Researcher: How can a binder cover greasy side chains on a helical surface while accommodating the charged and polar groups among them? That is the problem at this site on a DUF309 domain-containing protein from unclassified Acidobacteriota.

The target is: MNPEAKQENLRRGLELFNQRRFFDCHEALEAIWLEESESEKPFYQGLIQVAAGFHQLLEKRNPKGALSLVGAGAEKLRRYPPDSHGLDVAGLLRALEPWLAHLAAHGPTDDPPLPLLRPSR

The starting nanobody, numbered sequentially along its chain, is: EVQLVESGGGLVQPGGSLTLSCAASGFTFSEYIMAWYRQAPGKKRELVAGIRTSGRTNYADSVKGRFTISRDNAKNSVYLQMNSLRAEDTAVYYCAAYDLLPGPSGGEFAYWGQGTLVTVSS

Here is the predicted structure of the unmutated complex.
Amino acid sequence: MNPEAKQENLRRGLELFNQRRFFDCHEALEAIWLEESESEKPFYQGLIQVAAGFHQLLEKRNPKGALSLVGAGAEKLRRYPPDSHGLDVAGLLRALEPWLAHLAAHGPTDDPPLPLLRPSR
Amino acid sequence: EVQLVESGGGLVQPGGSLTLSCAASGFTFSEYIMAWYRQAPGKKRELVAGIRTSGRTNYADSVKGRFTISRDNAKNSVYLQMNSLRAEDTAVYYCAAYDLLPGPSGGEFAYWGQGTLVTVSS
Repeated sequence: MNPEAKQENLRRGLELFNQRRFFDCHEALEAIWLEESESEKPFYQGLIQVAAGFHQLLEKRNPKGALSLVGAGAEKLRRYPPDSHGLDVAGLLRALEPWLAHLAAHGPTDDPPLPLLRPSR
Repeated sequence: EVQLVESGGGLVQPGGSLTLSCAASGFTFSEYIMAWYRQAPGKKRELVAGIRTSGRTNYADSVKGRFTISRDNAKNSVYLQMNSLRAEDTAVYYCAAYDLLPGPSGGEFAYWGQGTLVTVSS
């Protein structure tokens, strides 16, 4: 995949994530993941797993699957710099923390705000 | 137990054609991304083509317009039609399956076949 196509797929993935179109988001990121080197795959896999986790929660009503996927994705993303690939990874991880706690506790509390995936600036 | 079994490799002249097949078992085939990778001697393994559960396809630039990936969910099979073959297409071709769901096992969400050799030589 040429660099321009990669950047367009990444921009599309961000847009779909923030529109809460999590299934479509993970498909856009999969196009990048398929062509990435073995050293770069874990980053995109982490993003894919977060998106798939929220899809499981919101579309499939599967909070156990959501906890597992969001947890695995967050764990991979924590290995990377806070601004990896021009994304606010630190901001995403901060937004995921209350979600992980909420899902693990089987939530007597209100849902946390859904995360946003933003460009770093 | 998951199995991916490639077939259809062989010796072919430049400009010739081959069809590779991959028969899958041990998982719900329709829920997996399927892909073909290849590895030439002394080179890194590279993506050739992928087909997602939606039916959308991806191709490496070096094979666009010459290779076509397809899947048949009723037969649990993925295919690679290779046309206008060139010497640089010589490689071992691998079928791969990717588990979108469930969970935490990223490296474990890829299953690989044992490969089929394609040799393009005059």

Modeller: Every structure and binding outcome here is predicted from modelled complexes, not measured.

Researcher: Explain how binding changes with L to H at position 100, G to L at position 106 and F to Y at position 109, in the binder's CDR3 loop.

Modeller: Predicted binding erodes sharply. Originally L100 rests against target E30, F109 meets target W33 and Q45, and G106 has no lasting partner. The variant has no reliable placement, leaving the cause open.

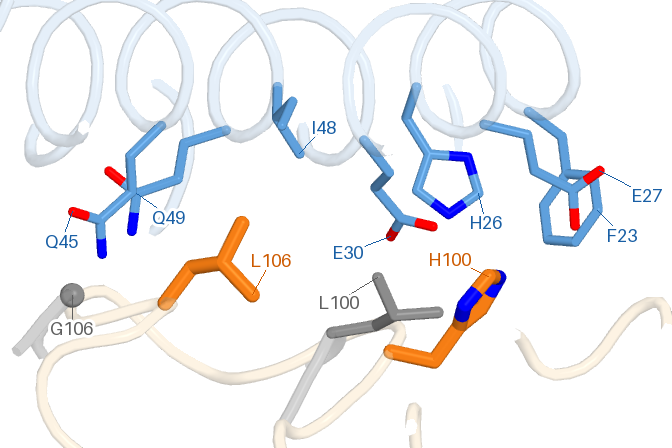
Mutations L to H at position 100 and G to L at position 106 near target E30 and Q45, with old side chains gray, new ones orange and target residues blue. Each close-up shows one of several predicted models, with close polar atoms joined by dashes; a bond that most other predictions lack is treated as absent in the text.

Researcher: Does S to L at position 105, in CDR3, weaken the starting design?

Modeller: No, predicted binding is about unchanged. Neither side chain steadily touches the target, so leucine presumably finds nothing to cover.

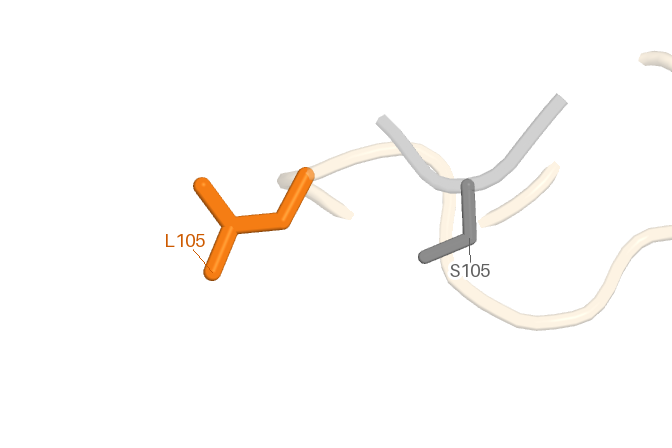
Mutation S to L at position 105, with no target residue nearby.

Researcher: Would L to Y at position 101, in CDR3, strengthen the grip?

Modeller: No, modelled binding stays roughly level. Tyrosine keeps leucine's contact with target L69, adds I48 and A52, and hydrogen-bonds to H26 and E30. Binder R52 gains a salt bridge to target E27. Stripping water from these polar groups may offset the gains.

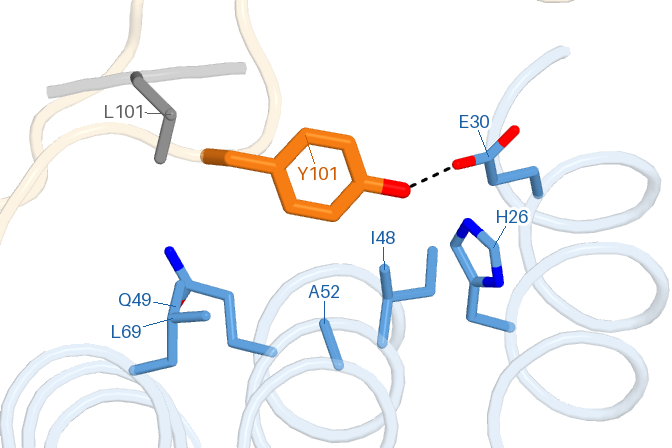
Mutation L to Y at position 101, among target H26, E30 and L69.

Researcher: How would you categorise L to V at position 100?

Modeller: Affinity-neutral, as predicted. Valine keeps target E30, adds W33 and bonds through its backbone to Q45. A smaller aliphatic residue seems tolerated, without advantage.

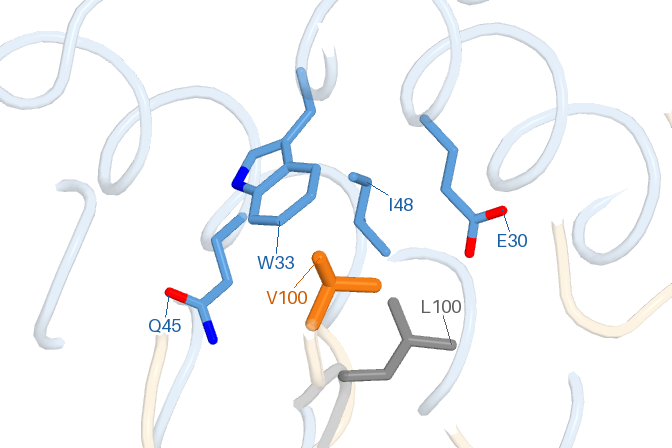
Mutation L to V at position 100, beside target E30, W33 and Q45.

Researcher: Say what R to Y at position 52 and N to Y at position 58, in CDR2, do alongside L to Y at position 100.

Modeller: They greatly loosen the predicted interaction, so the starting design stands. There, R52 bonds to the backbone of target E27, N58 meets target L34 and L100 meets target E30. The tyrosines may be too bulky, but no dependable pose emerges.

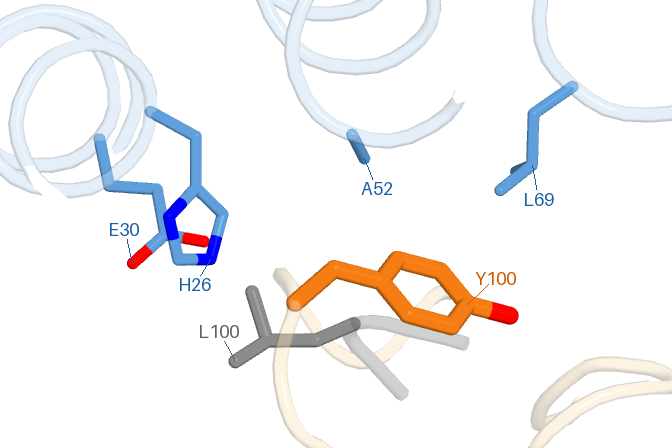
Mutation L to Y at position 100, with target H26, E30 and L69.

Researcher: Explain how G to T at position 103, in CDR3, changes binding.

Modeller: It boosts predicted binding, giving the best design so far. Glycine grazes target S68 and threonine has no steady partner here, so contacts don't explain the gain. Threonine might restrain the loop.

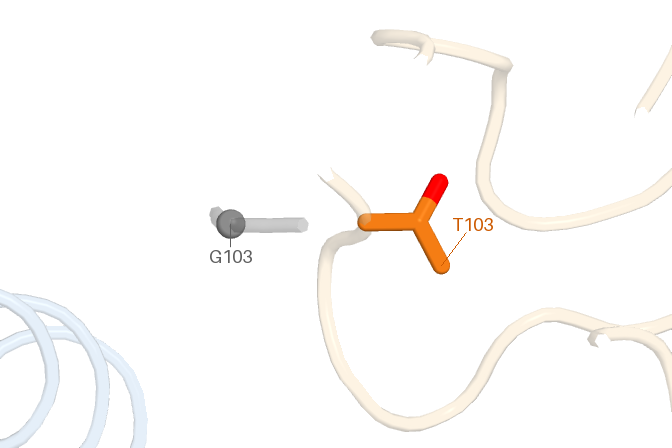
Mutation G to T at position 103, with no target residue in range.

Researcher: Is that design weakened by Y to R at position 59, in CDR2, with Y to L at position 98 and L to Y at position 100, in CDR3?

Modeller: Yes, it is predicted to be far weaker. Beforehand, Y59 skims target E35, Y98 meets target W33, and L100 lies against target E30, W33 and Q45. The variant cannot be placed confidently, so the cause is unresolved.

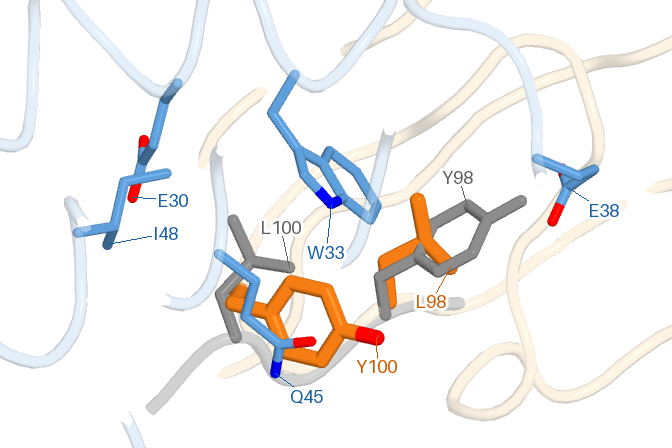
Mutations L to Y at position 100 and Y to L at position 98, near target W33 and Q45.

Researcher: Would Y to F at position 98 strengthen the grip?

Modeller: Yes, predicted binding strengthens greatly, and F98 is carried forward. The ring keeps target W33 and adds L34, while binder N58 moves from target L34 to A31. Removing the hydroxyl probably suits this hydrophobic patch by sparing the cost of burying a polar group.

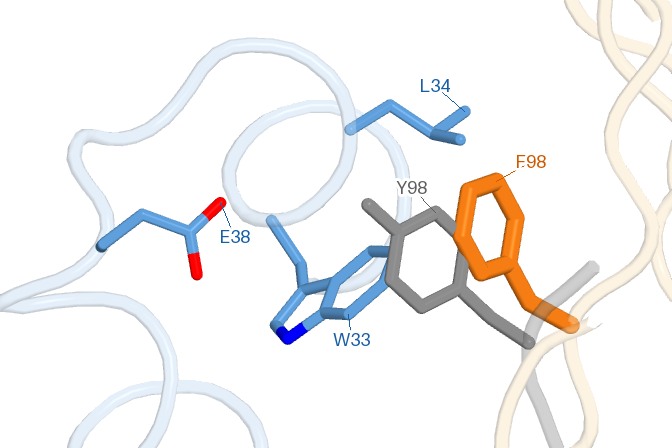
Mutation Y to F at position 98, beside target W33, L34 and E38.

Researcher: Categorise this trial: G to S at position 50, in CDR2, with F to I at position 98 and F to M at position 109.

Modeller: Strongly affinity-reducing, by prediction. Position 50 still only brushes target L34. Both I98 and M109 keep target W33, but they lose target L34 and Q45 respectively. Aromatic rings may cover this surface better.

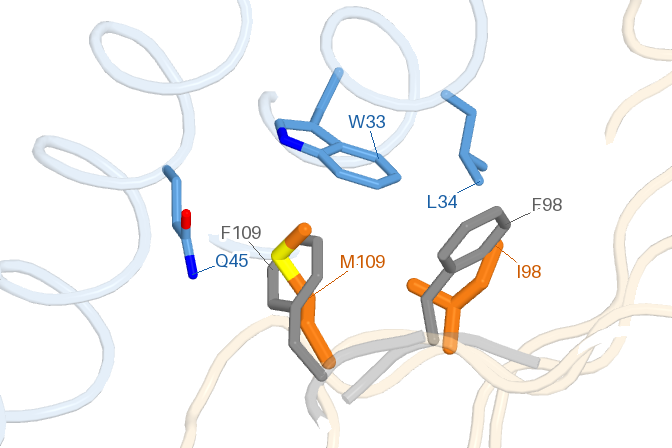
Mutations F to I at position 98 and F to M at position 109, with target W33, L34 and Q45.

Researcher: Say what S to R at position 54 and R to H at position 56, in CDR2, do with F to I at position 98.

Modeller: They loosen the modelled interaction. R54 replaces serine's hydrogen bond to target E27 with salt bridges to D24 and E27, while position 56 remains marginal. I98 again loses target L34, which may outweigh the charge pairing.

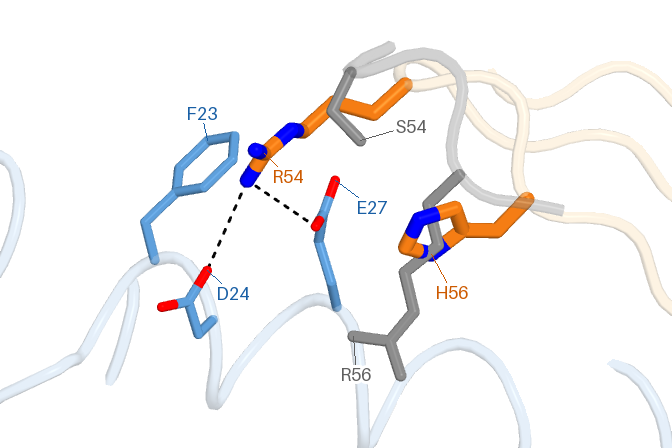
Mutations S to R at position 54 and R to H at position 56, near target F23, D24 and E27.

Researcher: Explain how N to Y at position 58 alone changes binding.

Modeller: It erodes predicted binding severely. Tyrosine keeps target A31 and adds L34, but binder R52 leaves target E30 and binder S54 loses its bond to target E27. The large ring may displace its CDR2 neighbours.

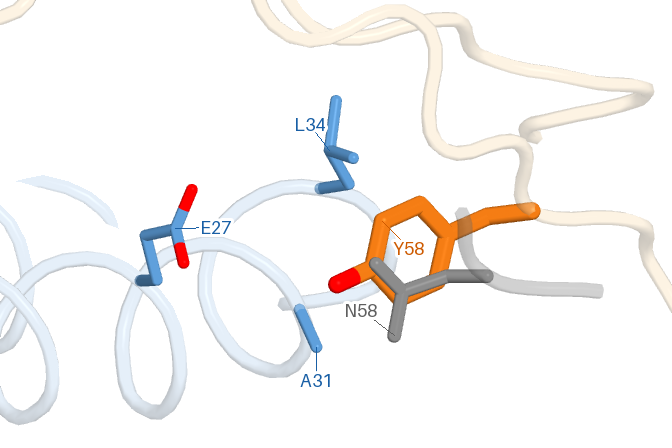
Mutation N to Y at position 58, with target E27, A31 and L34.

Researcher: Does binding weaken with N to Q at position 58 plus, in CDR3, D to N at position 99 and P to Y at position 102?

Modeller: No, it is predicted to be stronger, and all three join the best design so far. Q58 still touches target A31 and now hydrogen-bonds to its backbone and to target E35, plausibly through longer reach. Y102 makes a backbone bond to target Q49, which proline only grazed, and binder T103 engages target S68. Position 99 stays unengaged. No mutation can take sole credit.

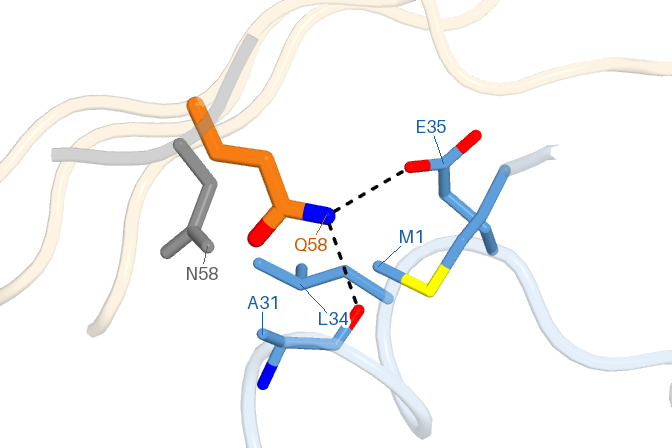
Mutation N to Q at position 58, beside target A31, L34 and E35.

Researcher: Would R to N at position 52, F to Q at position 98 and L to M at position 100 strengthen the grip?

Modeller: No, the predicted grip weakens. N52 trades packing against target E30 and A31 for a bond to E27. Polar Q98 loses target L34, and M100 lacks leucine's backbone bonds to target Q45 and Q49. The binder shifts, and its T103 leaves target S68 and L69.

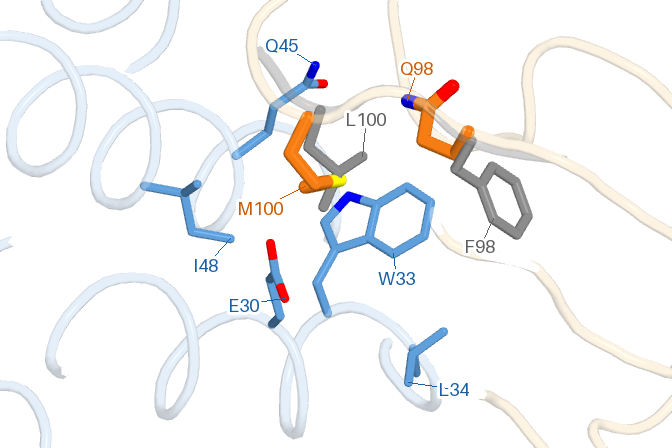
Mutations L to M at position 100 and F to Q at position 98, near target W33, L34 and Q45.

Researcher: Categorise R to E at position 56, Q to Y at position 58 and F to H at position 98.

Modeller: Heavily affinity-reducing in the models. E56 loses a faint contact with target E27, perhaps through charge repulsion. Y58 still bonds to target E35 but gives up A31, and the more polar H98 ring loses target L34.

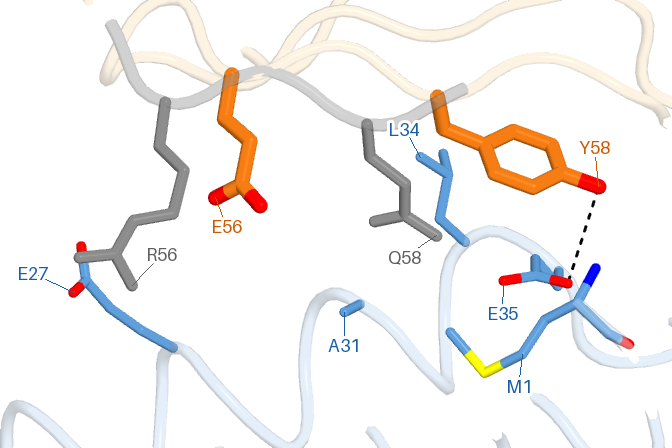
Mutations Q to Y at position 58 and R to E at position 56, with target E27, A31 and E35.

Researcher: Say what F to S at position 98, L to Y at position 101 and P to Y at position 104, all in CDR3, do.

Modeller: They loosen the predicted interaction greatly. Y101 keeps target A52 and bonds to H26, and previously unengaged position 104 brushes target K76. Small, polar S98 loses target L34, a plausible cost that this trial doesn't isolate.

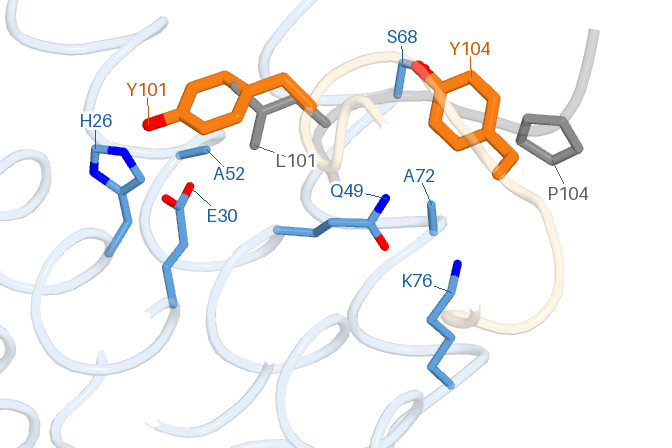
Mutations L to Y at position 101 and P to Y at position 104, near target H26, A52 and K76.

Researcher: Explain how A to G at position 110, in CDR3, changes binding.

Modeller: It leaves predicted binding about as is, so alanine stays. Neither residue holds the target. Binder L47 loses target L34 and binder L100 loses packing against target Q45, apparently at little cost.

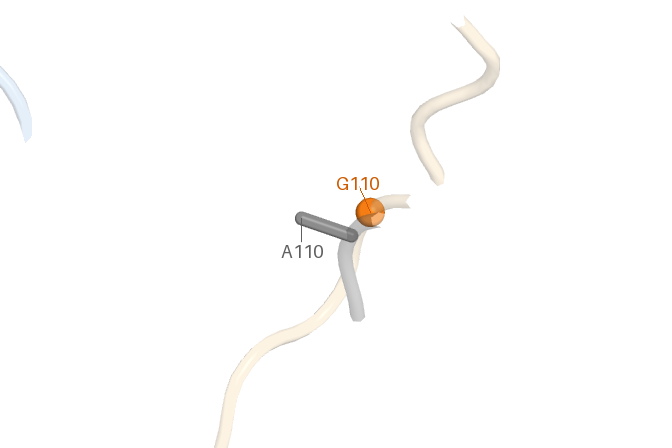
Mutation A to G at position 110, with no target residue close by.

Researcher: Do F to Y at position 98, L to I at position 100 and Y to F at position 102 weaken binding?

Modeller: Yes, predicted binding is far weaker. Y98 loses target L34 and I100 loses the backbone bond to target Q49, though F102 keeps its own. Given the earlier single mutation at 98, the restored hydroxyl probably contributes.

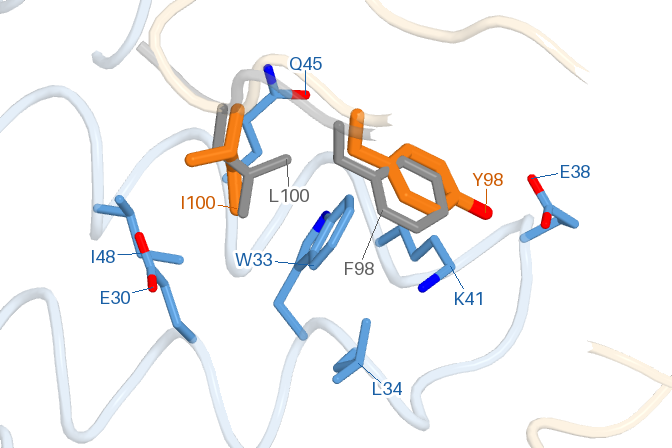
Mutations L to I at position 100 and F to Y at position 98, near target W33, L34 and Q45.

Researcher: Would P to S at position 104 strengthen the grip?

Modeller: No, computed binding stays roughly where it was, and proline remains. Neither residue has a stable partner. Binder L101 regains target L69 while binder Y102 loses its bond to target Q49, possibly an even trade.

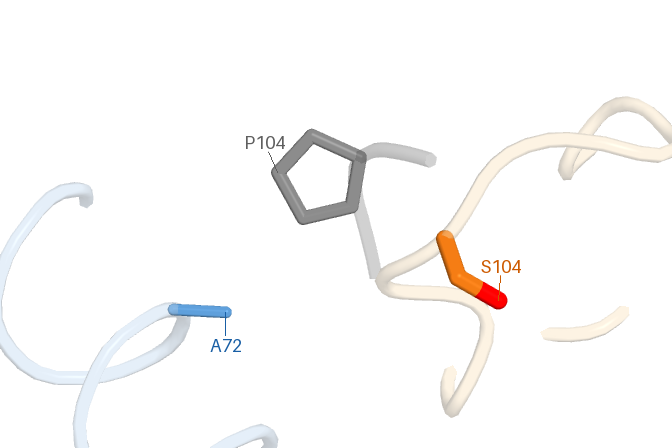
Mutation P to S at position 104, near target A72.

Researcher: Which design is best overall?

Modeller: The one carrying Q58, F98, N99, Y102 and T103. It is predicted to bind far better than the start, with a confidently modelled interface.

Its sequence is: EVQLVESGGGLVQPGGSLTLSCAASGFTFSEYIMAWYRQAPGKKRELVAGIRTSGRTQYADSVKGRFTISRDNAKNSVYLQMNSLRAEDTAVYYCAAFNLLYTPSGGEFAYWGQGTLVTVSS

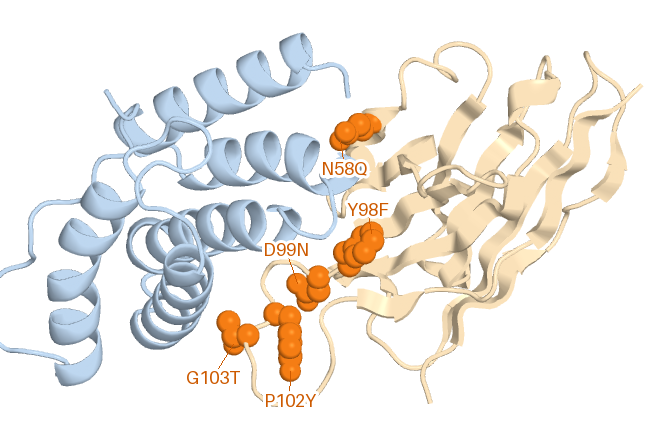
The final complex, with the target pale blue, the binder pale orange and side chains that differ from the start as orange spheres.

Researcher: What does this target want from a binder?

Modeller: The predictions favor hydrophobic cover for target W33 and L34, especially phenylalanine at binder position 98, supported by F109 and framework L47. They favor aliphatic L100 against target W33, Q45 and I48. Around that core sit hydrogen bonds from uncharged binder groups: framework Y37 to the target's L34 backbone, S54 to target E27, Q58 to target A31 and E35, T103 to target S68, and the CDR3 backbone to target Q45 and Q49.

They disfavor tyrosine at 58 and 98. Other polar or aliphatic residues at 98, and rings at 100, also fare poorly, though these appear only in combinations. Extra contacts alone, as with tyrosine at 101, need not improve predicted binding.